Student: The target is a bacterial enoyl-CoA hydratase/isomerase family protein.

Target sequence: MIAAVHGHALGAGLQLTLGADIRIVSPDARLGVFEVLWGLIPDMTGTQLLPDLIGRDKAKELTFTGRIVTGREAVDIGLATRVADDPRAEALAMAREIAQRSPDAVRAAKRLLDLAGRADLATGFAAELAEIGRLISSPNQVEAVAARLEQREPRFVDP

Starting minibinder: HIPLRQLLRLLMRYDAPGNTIDVVYLDEDGEFVEVPADDTGADDPEDAKYTAADAKAAWYQFRLDRYQ

Modelled complex:
Amino acid sequence: MIAAVHGHALGAGLQLTLGADIRIVSPDARLGVFEVLWGLIPDMTGTQLLPDLIGRDKAKELTFTGRIVTGREAVDIGLATRVADDPRAEALAMAREIAQRSPDAVRAAKRLLDLAGRADLATGFAAELAEIGRLISSPNQVEAVAARLEQREPRFVDP
Amino acid sequence: HIPLRQLLRLLMRYDAPGNTIDVVYLDEDGEFVEVPADDTGADDPEDAKYTAADAKAAWYQFRLDRYQ
């Protein structure tokens, strides 16, 4: 899931973007966690997800002050992934690029990356070995190797 | 349980009105889904049966399901 912000993502809007894997923002986009200005808290996952992206200190600063950052600052602090003049066009281009990869490999990598920092290393490493064990010699892995050796576009099946 | 496209439209409508966030993802069939910022589902009767509380509860469950 890729979120593209081309104007603003404020309060619940910002928290919606935290559910995405990737956030692409315009340079002058406005991003903020400003529920405190209404006497409220970030109540759409923000208190638990925001620290993963920007660390606890910056998460507290933005949450307590309600300060709005630009798209450029958002990328600098880790709140967003990439600046683009046309975030929608960049998000579509990135999604098309990802869709040309093996779908079961991408999904396995997403599961493992989502697990990182949420489970201990032993659990994470066991999951990594289990995922690679399912991919080796799978139909899409065989196709990926064959297509590269033949210098052609791969044709994946959706598992 | 609320499908992700529908959930995103409900959240844009109830919780995040006036935000300018487009979403792109691949569904379970590998098809592109685009949810533009202005696709709030206001004219879809299937979306009208859900409350703001329904959308928020489904949003928590969507995030929790990543860790099961």

Tutor: All structures and binding effects here are computed rather than measured.

Student: The first variant is D29→H. Binder loop residue D29 only grazes target D158. What happens?

Tutor: The modelled interaction gets stronger, and H29 enters the baseline, the best design so far. Histidine also just grazes D158, so the gain may come from removing repulsion between negative charges.

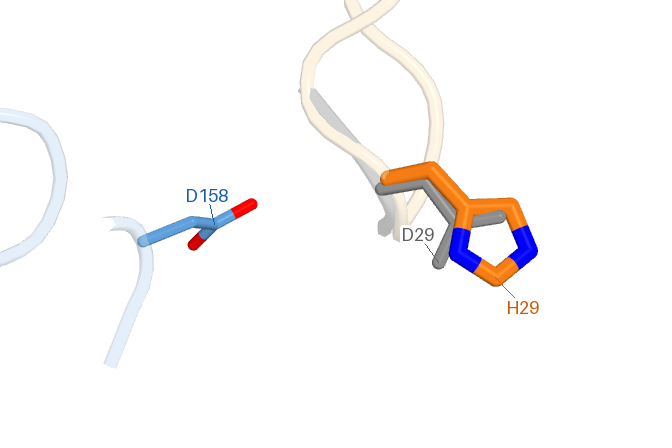
D29→H beside target D158, with the old side chain gray, the new one orange and the target blue. Only one of the repeated predictions is pictured each time, with dashes for its possible hydrogen bonds; only those that persist from model to model count as bonds in the text.

Student: And I21→V? In the binder's first strand, I21 rests against target A9, G13 and T17.

Tutor: The modelled interface is about the same, so I21 stays. Valine loses G13 but keeps A9 and T17, which apparently suffices.

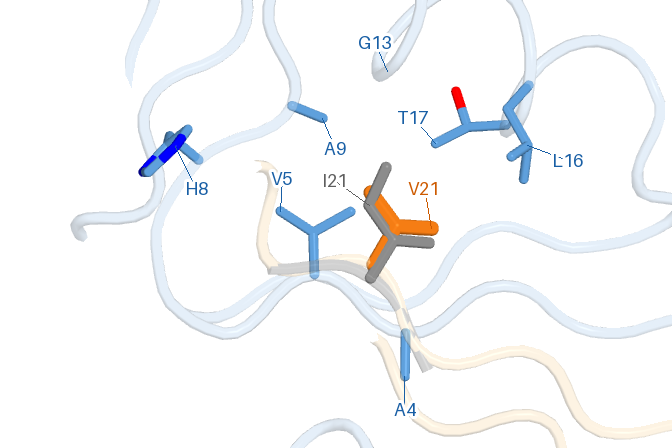
I21→V among target A9, G13 and T17.

Student: What about T20→Y? This binder loop threonine pairs its backbone with target H6 and H8, lies against H6, and hydrogen-bonds to the G7 and H8 backbone.

Tutor: The modelled interface deteriorates. Tyrosine cannot be placed reliably; its ring probably fits poorly where a small hydroxyl side chain meets the target backbone.

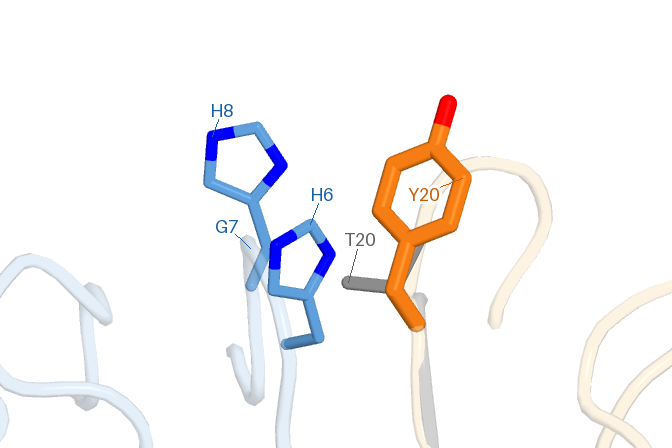
T20→Y beside target H6, G7 and H8.

Student: L4→Y changes a leucine in the binder's first helix that just brushes target M1.

Tutor: The modelled interaction gets weaker. The tyrosine's position is uncertain, and leucine's marginal contact doesn't explain the loss.

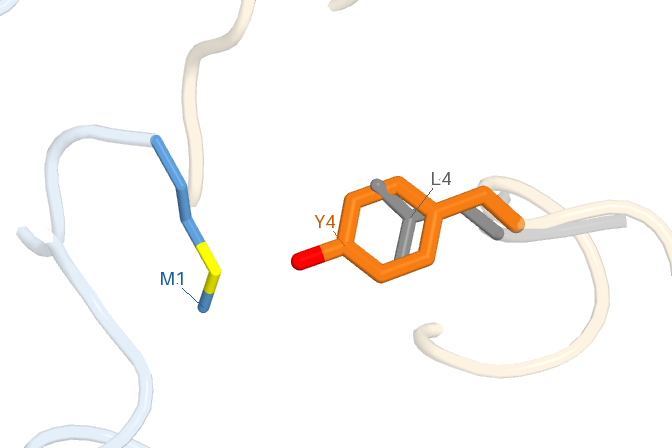
L4→Y near target M1.

Student: How does W59→Q fare? In the binder's second helix, W59 contacts target L16, G19 and M44 and hydrogen-bonds to the M44 backbone.

Tutor: It weakens the modelled interaction. Glutamine only touches M44, and binder R63 loses target L49. This largely nonpolar patch seems to need the broad ring.

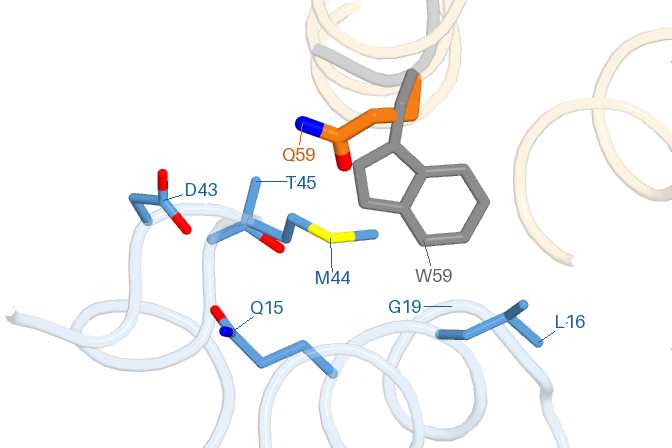
W59→Q among target L16, G19 and M44.

Student: And N19→R? Binder loop residue N19 hydrogen-bonds to the backbone of target L10 and touches G13.

Tutor: The modelled interface deteriorates. Arginine has no dependable placement, but may be too long to replace asparagine's close hydrogen bond.

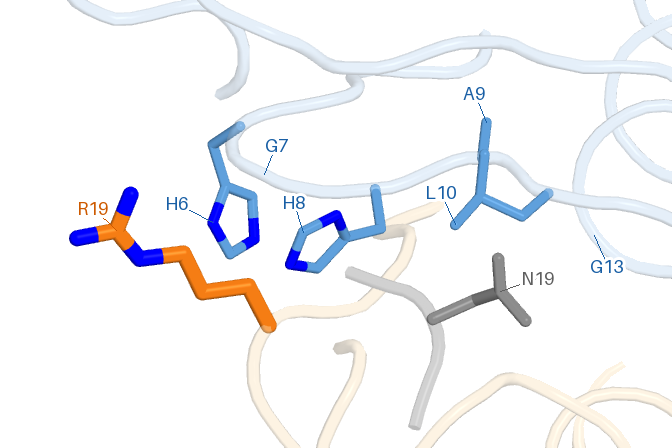
N19→R laid onto the earlier design's pose, near target H8, L10 and G13.

Student: What of R66→A? From the binder's second helix, R66 forms salt bridges with target D21 and D114, hydrogen-bonds to the G19 backbone and sits near positively charged K110.

Tutor: The modelled interaction hardly changes, and the baseline keeps R66. Alanine only skims D114, while binder R63 takes over the G19 bond and binder L11 meets target L16. These shifts, with less repulsion from K110, may offset the lost salt bridges.

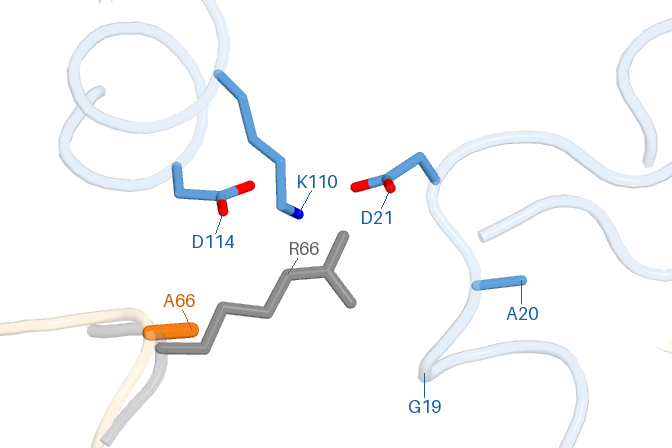
R66→A near target G19, D21, K110 and D114.

Student: V23→W is in the binder's first strand, where valine touches target M1.

Tutor: The modelled interface improves, and W23 joins the baseline. Tryptophan spans target M1, A3, L16 and T17, probably burying surface that valine cannot reach. Binder L11 also shifts from target M44 to L16, while binder K56 gains M44 and binder F62 gains M1.

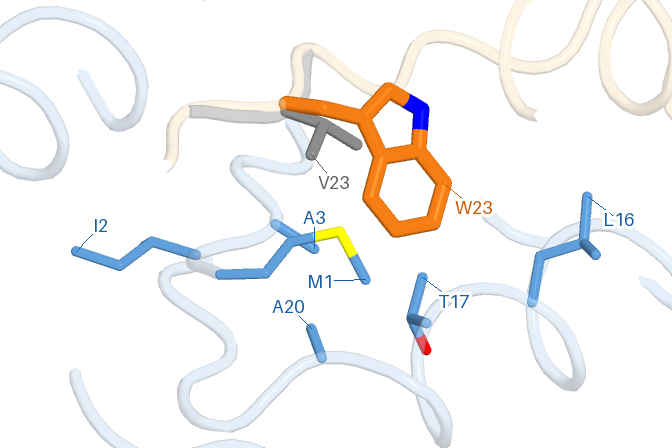
V23→W among target M1, A3, L16 and T17.

Student: What does T20→Y do on this baseline? It again replaces the threonine bonded to target H6, G7 and H8.

Tutor: The modelled interaction gets far weaker. Tyrosine's placement is again unresolved, consistent with a loop too tight for it.

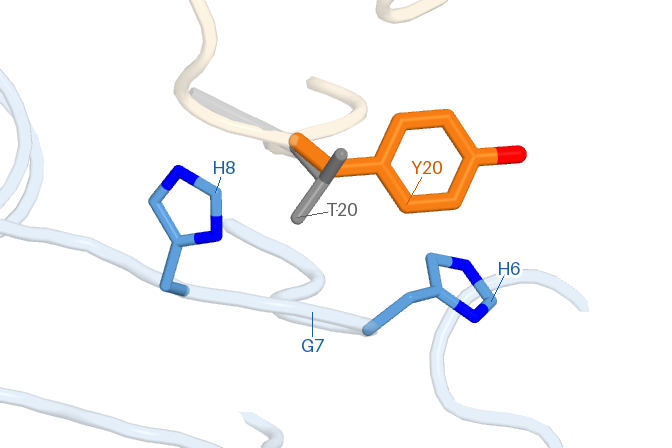
T20→Y with target H6, G7 and H8.

Student: And H29→W, at the binder histidine that grazes target D158?

Tutor: The modelled interface holds steady, so H29 remains. Tryptophan scarcely reaches D158 either, supporting the idea that losing the negative charge is what counts.

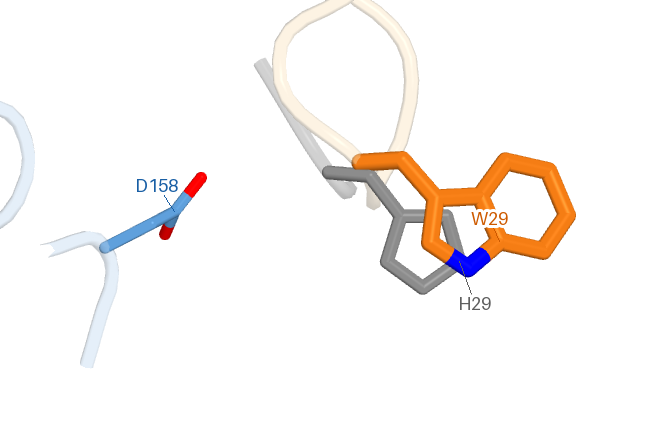
H29→W beside target D158.

Student: G18→S changes a binder loop glycine whose backbone hydrogen-bonds to target H8.

Tutor: The modelled interface deteriorates sharply. No reliable position emerges for serine. The loop may need a backbone shape or close approach that only glycine allows.

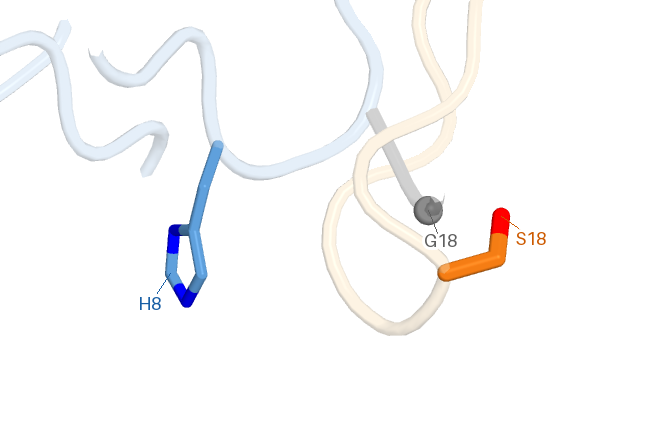
G18→S beside target H8.

Student: What about F32→A? In the binder's second strand, F32 lies against target helix residues A95 and R96.

Tutor: The modelled interaction is essentially unchanged, and F32 stays. Alanine makes no lasting contact, and binder Y67 loses target D114. However, binder L26 and E34 gain packing against target A95 and R88 respectively, perhaps compensating.

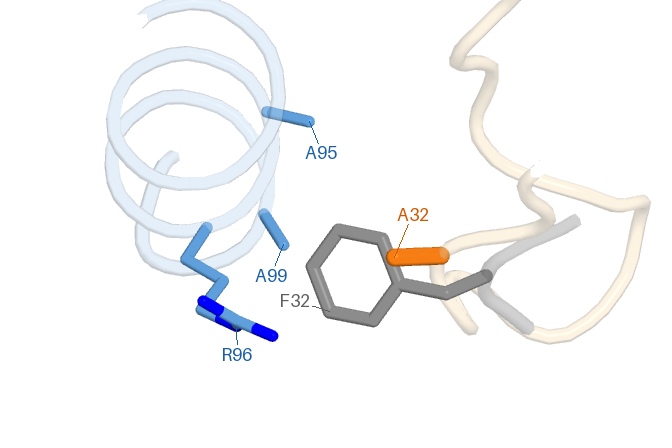
F32→A facing target A95, R96 and A99.

Student: Next is D15→Y + N19→W. D15, in the binder's first helix, touches target M44, and binder N19 bonds to the target's L10 backbone.

Tutor: Together they make the modelled interaction much weaker. Y15 still touches M44, while W19 leans on target H8 and L10 without the hydrogen bond. Losing that bond is a plausible cause, given N19→R, but neither edit is isolated.

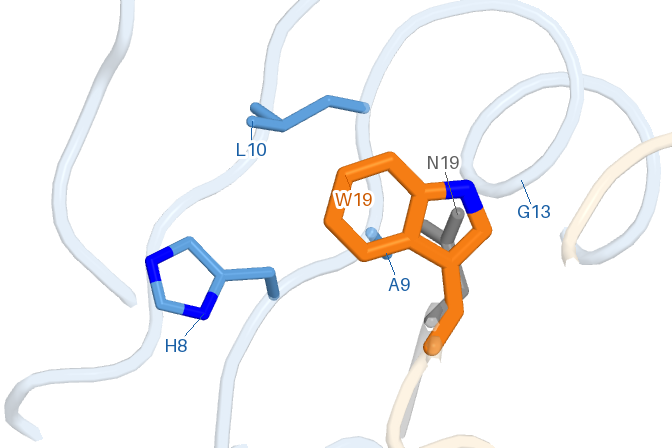
N19→W near target H8, A9, L10 and G13.

Student: And Y25→M + K56→R? The binder's first-strand Y25 touches target M1. Its second-helix K56 contacts target D43 and M44, with a salt bridge to D43.

Tutor: The modelled interface deteriorates. M25 retains M1, and R56 keeps the salt bridge and M44 contact while bonding to the D43 backbone. These contacts don't explain the decline or show which edit causes it.

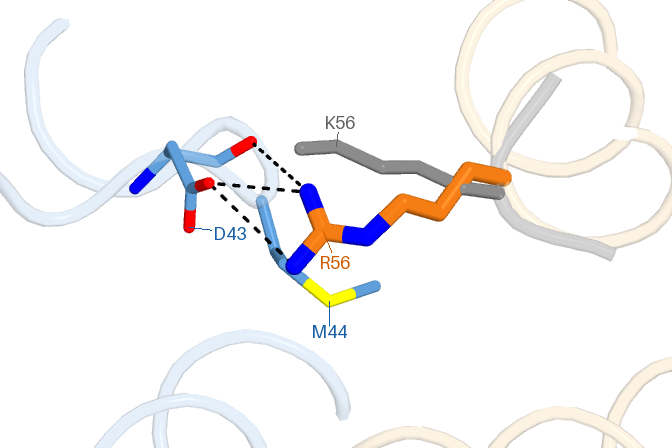
K56→R beside target D43 and M44.

Student: How about F32→I, replacing the binder ring that rests on target A95 and R96?

Tutor: The modelled interaction gets stronger, so I32 is carried forward. It keeps both contacts, while binder I21 gains target A3 and binder E34 settles against target R88. Since alanine matches phenylalanine, the ring seems dispensable; isoleucine may preserve packing while letting its neighbours fit better.

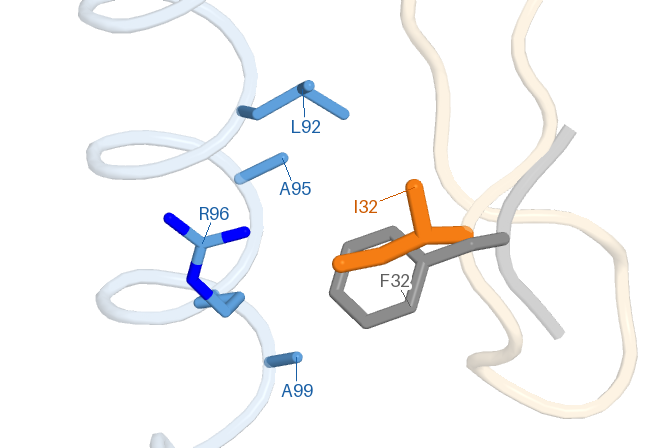
F32→I facing target L92, A95, R96 and A99.

Student: W23→F changes the binder tryptophan covering target M1, A3, L16 and T17.

Tutor: There is little change in the modelled interface, and W23 stays. Phenylalanine keeps all but T17, with mixed gains and losses elsewhere. Either aromatic side chain seems large enough.

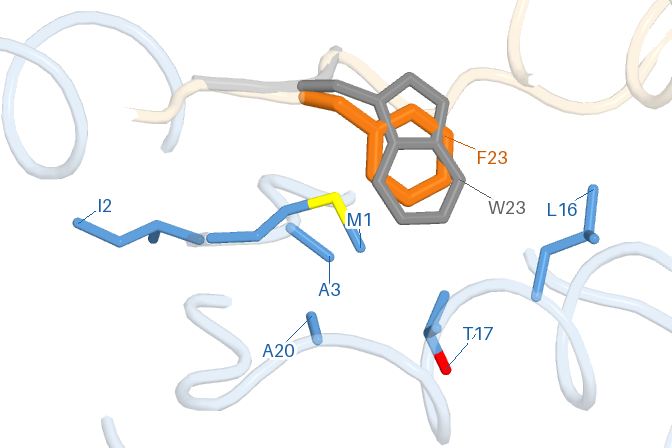
W23→F among target M1, A3, L16 and T17.

Student: What about R63→I + R66→K, in the binder's second helix? R63 touches target L49. R66 bridges to target D21 and D114 and bonds to the G19 backbone, near K110.

Tutor: The modelled interface improves greatly, and both edits enter the baseline. I63 contacts target T45 and L49. K66 loses the G19 bond but keeps both salt bridges and rests against D114, still near K110. Binder W59 gains hydrogen bonds to target T45 and the M44 backbone, and binder Y60 packs against target D43. Replacing two bulky arginines may let the helix seat better, though neither edit can be credited alone.

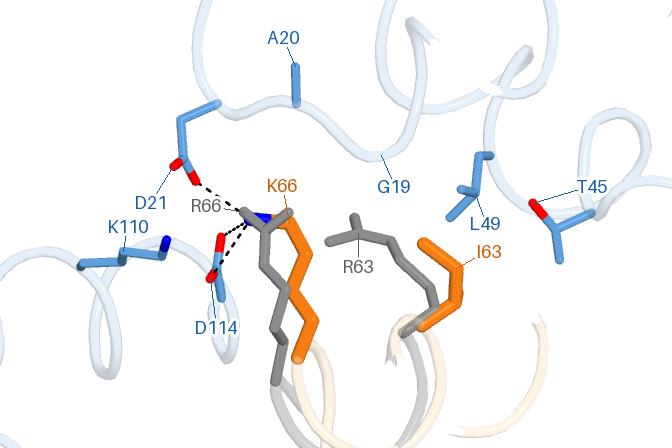
R63→I + R66→K near target D21, T45, L49, K110 and D114.

Student: Which design is best overall?

Tutor: The one carrying V23→W + D29→H + F32→I + R63→I + R66→K. Its modelled interaction is far stronger than the starting design's, and its interface is confidently predicted.

Final sequence: HIPLRQLLRLLMRYDAPGNTIDWVYLDEHGEIVEVPADDTGADDPEDAKYTAADAKAAWYQFILDKYQ

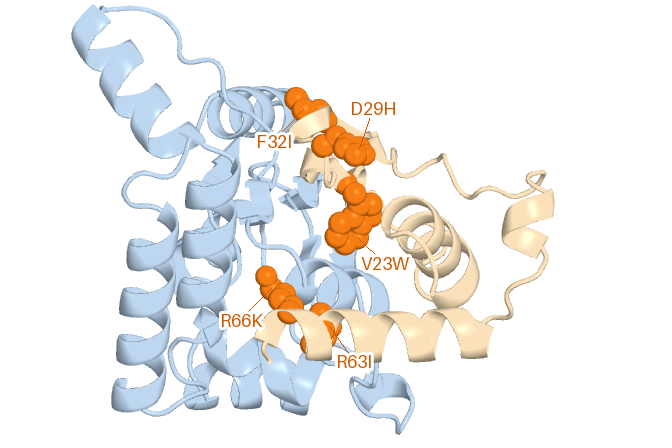
The final complex, with the target pale blue, the binder pale orange and side chains that differ from the start as orange spheres.

Student: So what does this target want from a binder?

Tutor: The predictions favor a binder loop and strand whose positions 20, 22 and 24 pair with the target backbone between I2 and H8. The loop does best with glycine at 18 and compact hydrogen-bonding residues, N19 and T20; every variant enlarging them weakens the modelled interaction.

Around target L16, they favor nonpolar packing from the binder: isoleucine or valine at 21, an aromatic at 23 and tryptophan rather than glutamine at 59. Isoleucine suits binder position 32, against target A95 and R96. In the binder's second helix, K56 pairs with target D43, and I63 with K66 is the preferred combination, although the salt bridges at 66 appear dispensable while R63 is present.

The predictions also argue against a negative charge at binder position 29, tyrosine at 4, and methionine at 25 combined with arginine at 56.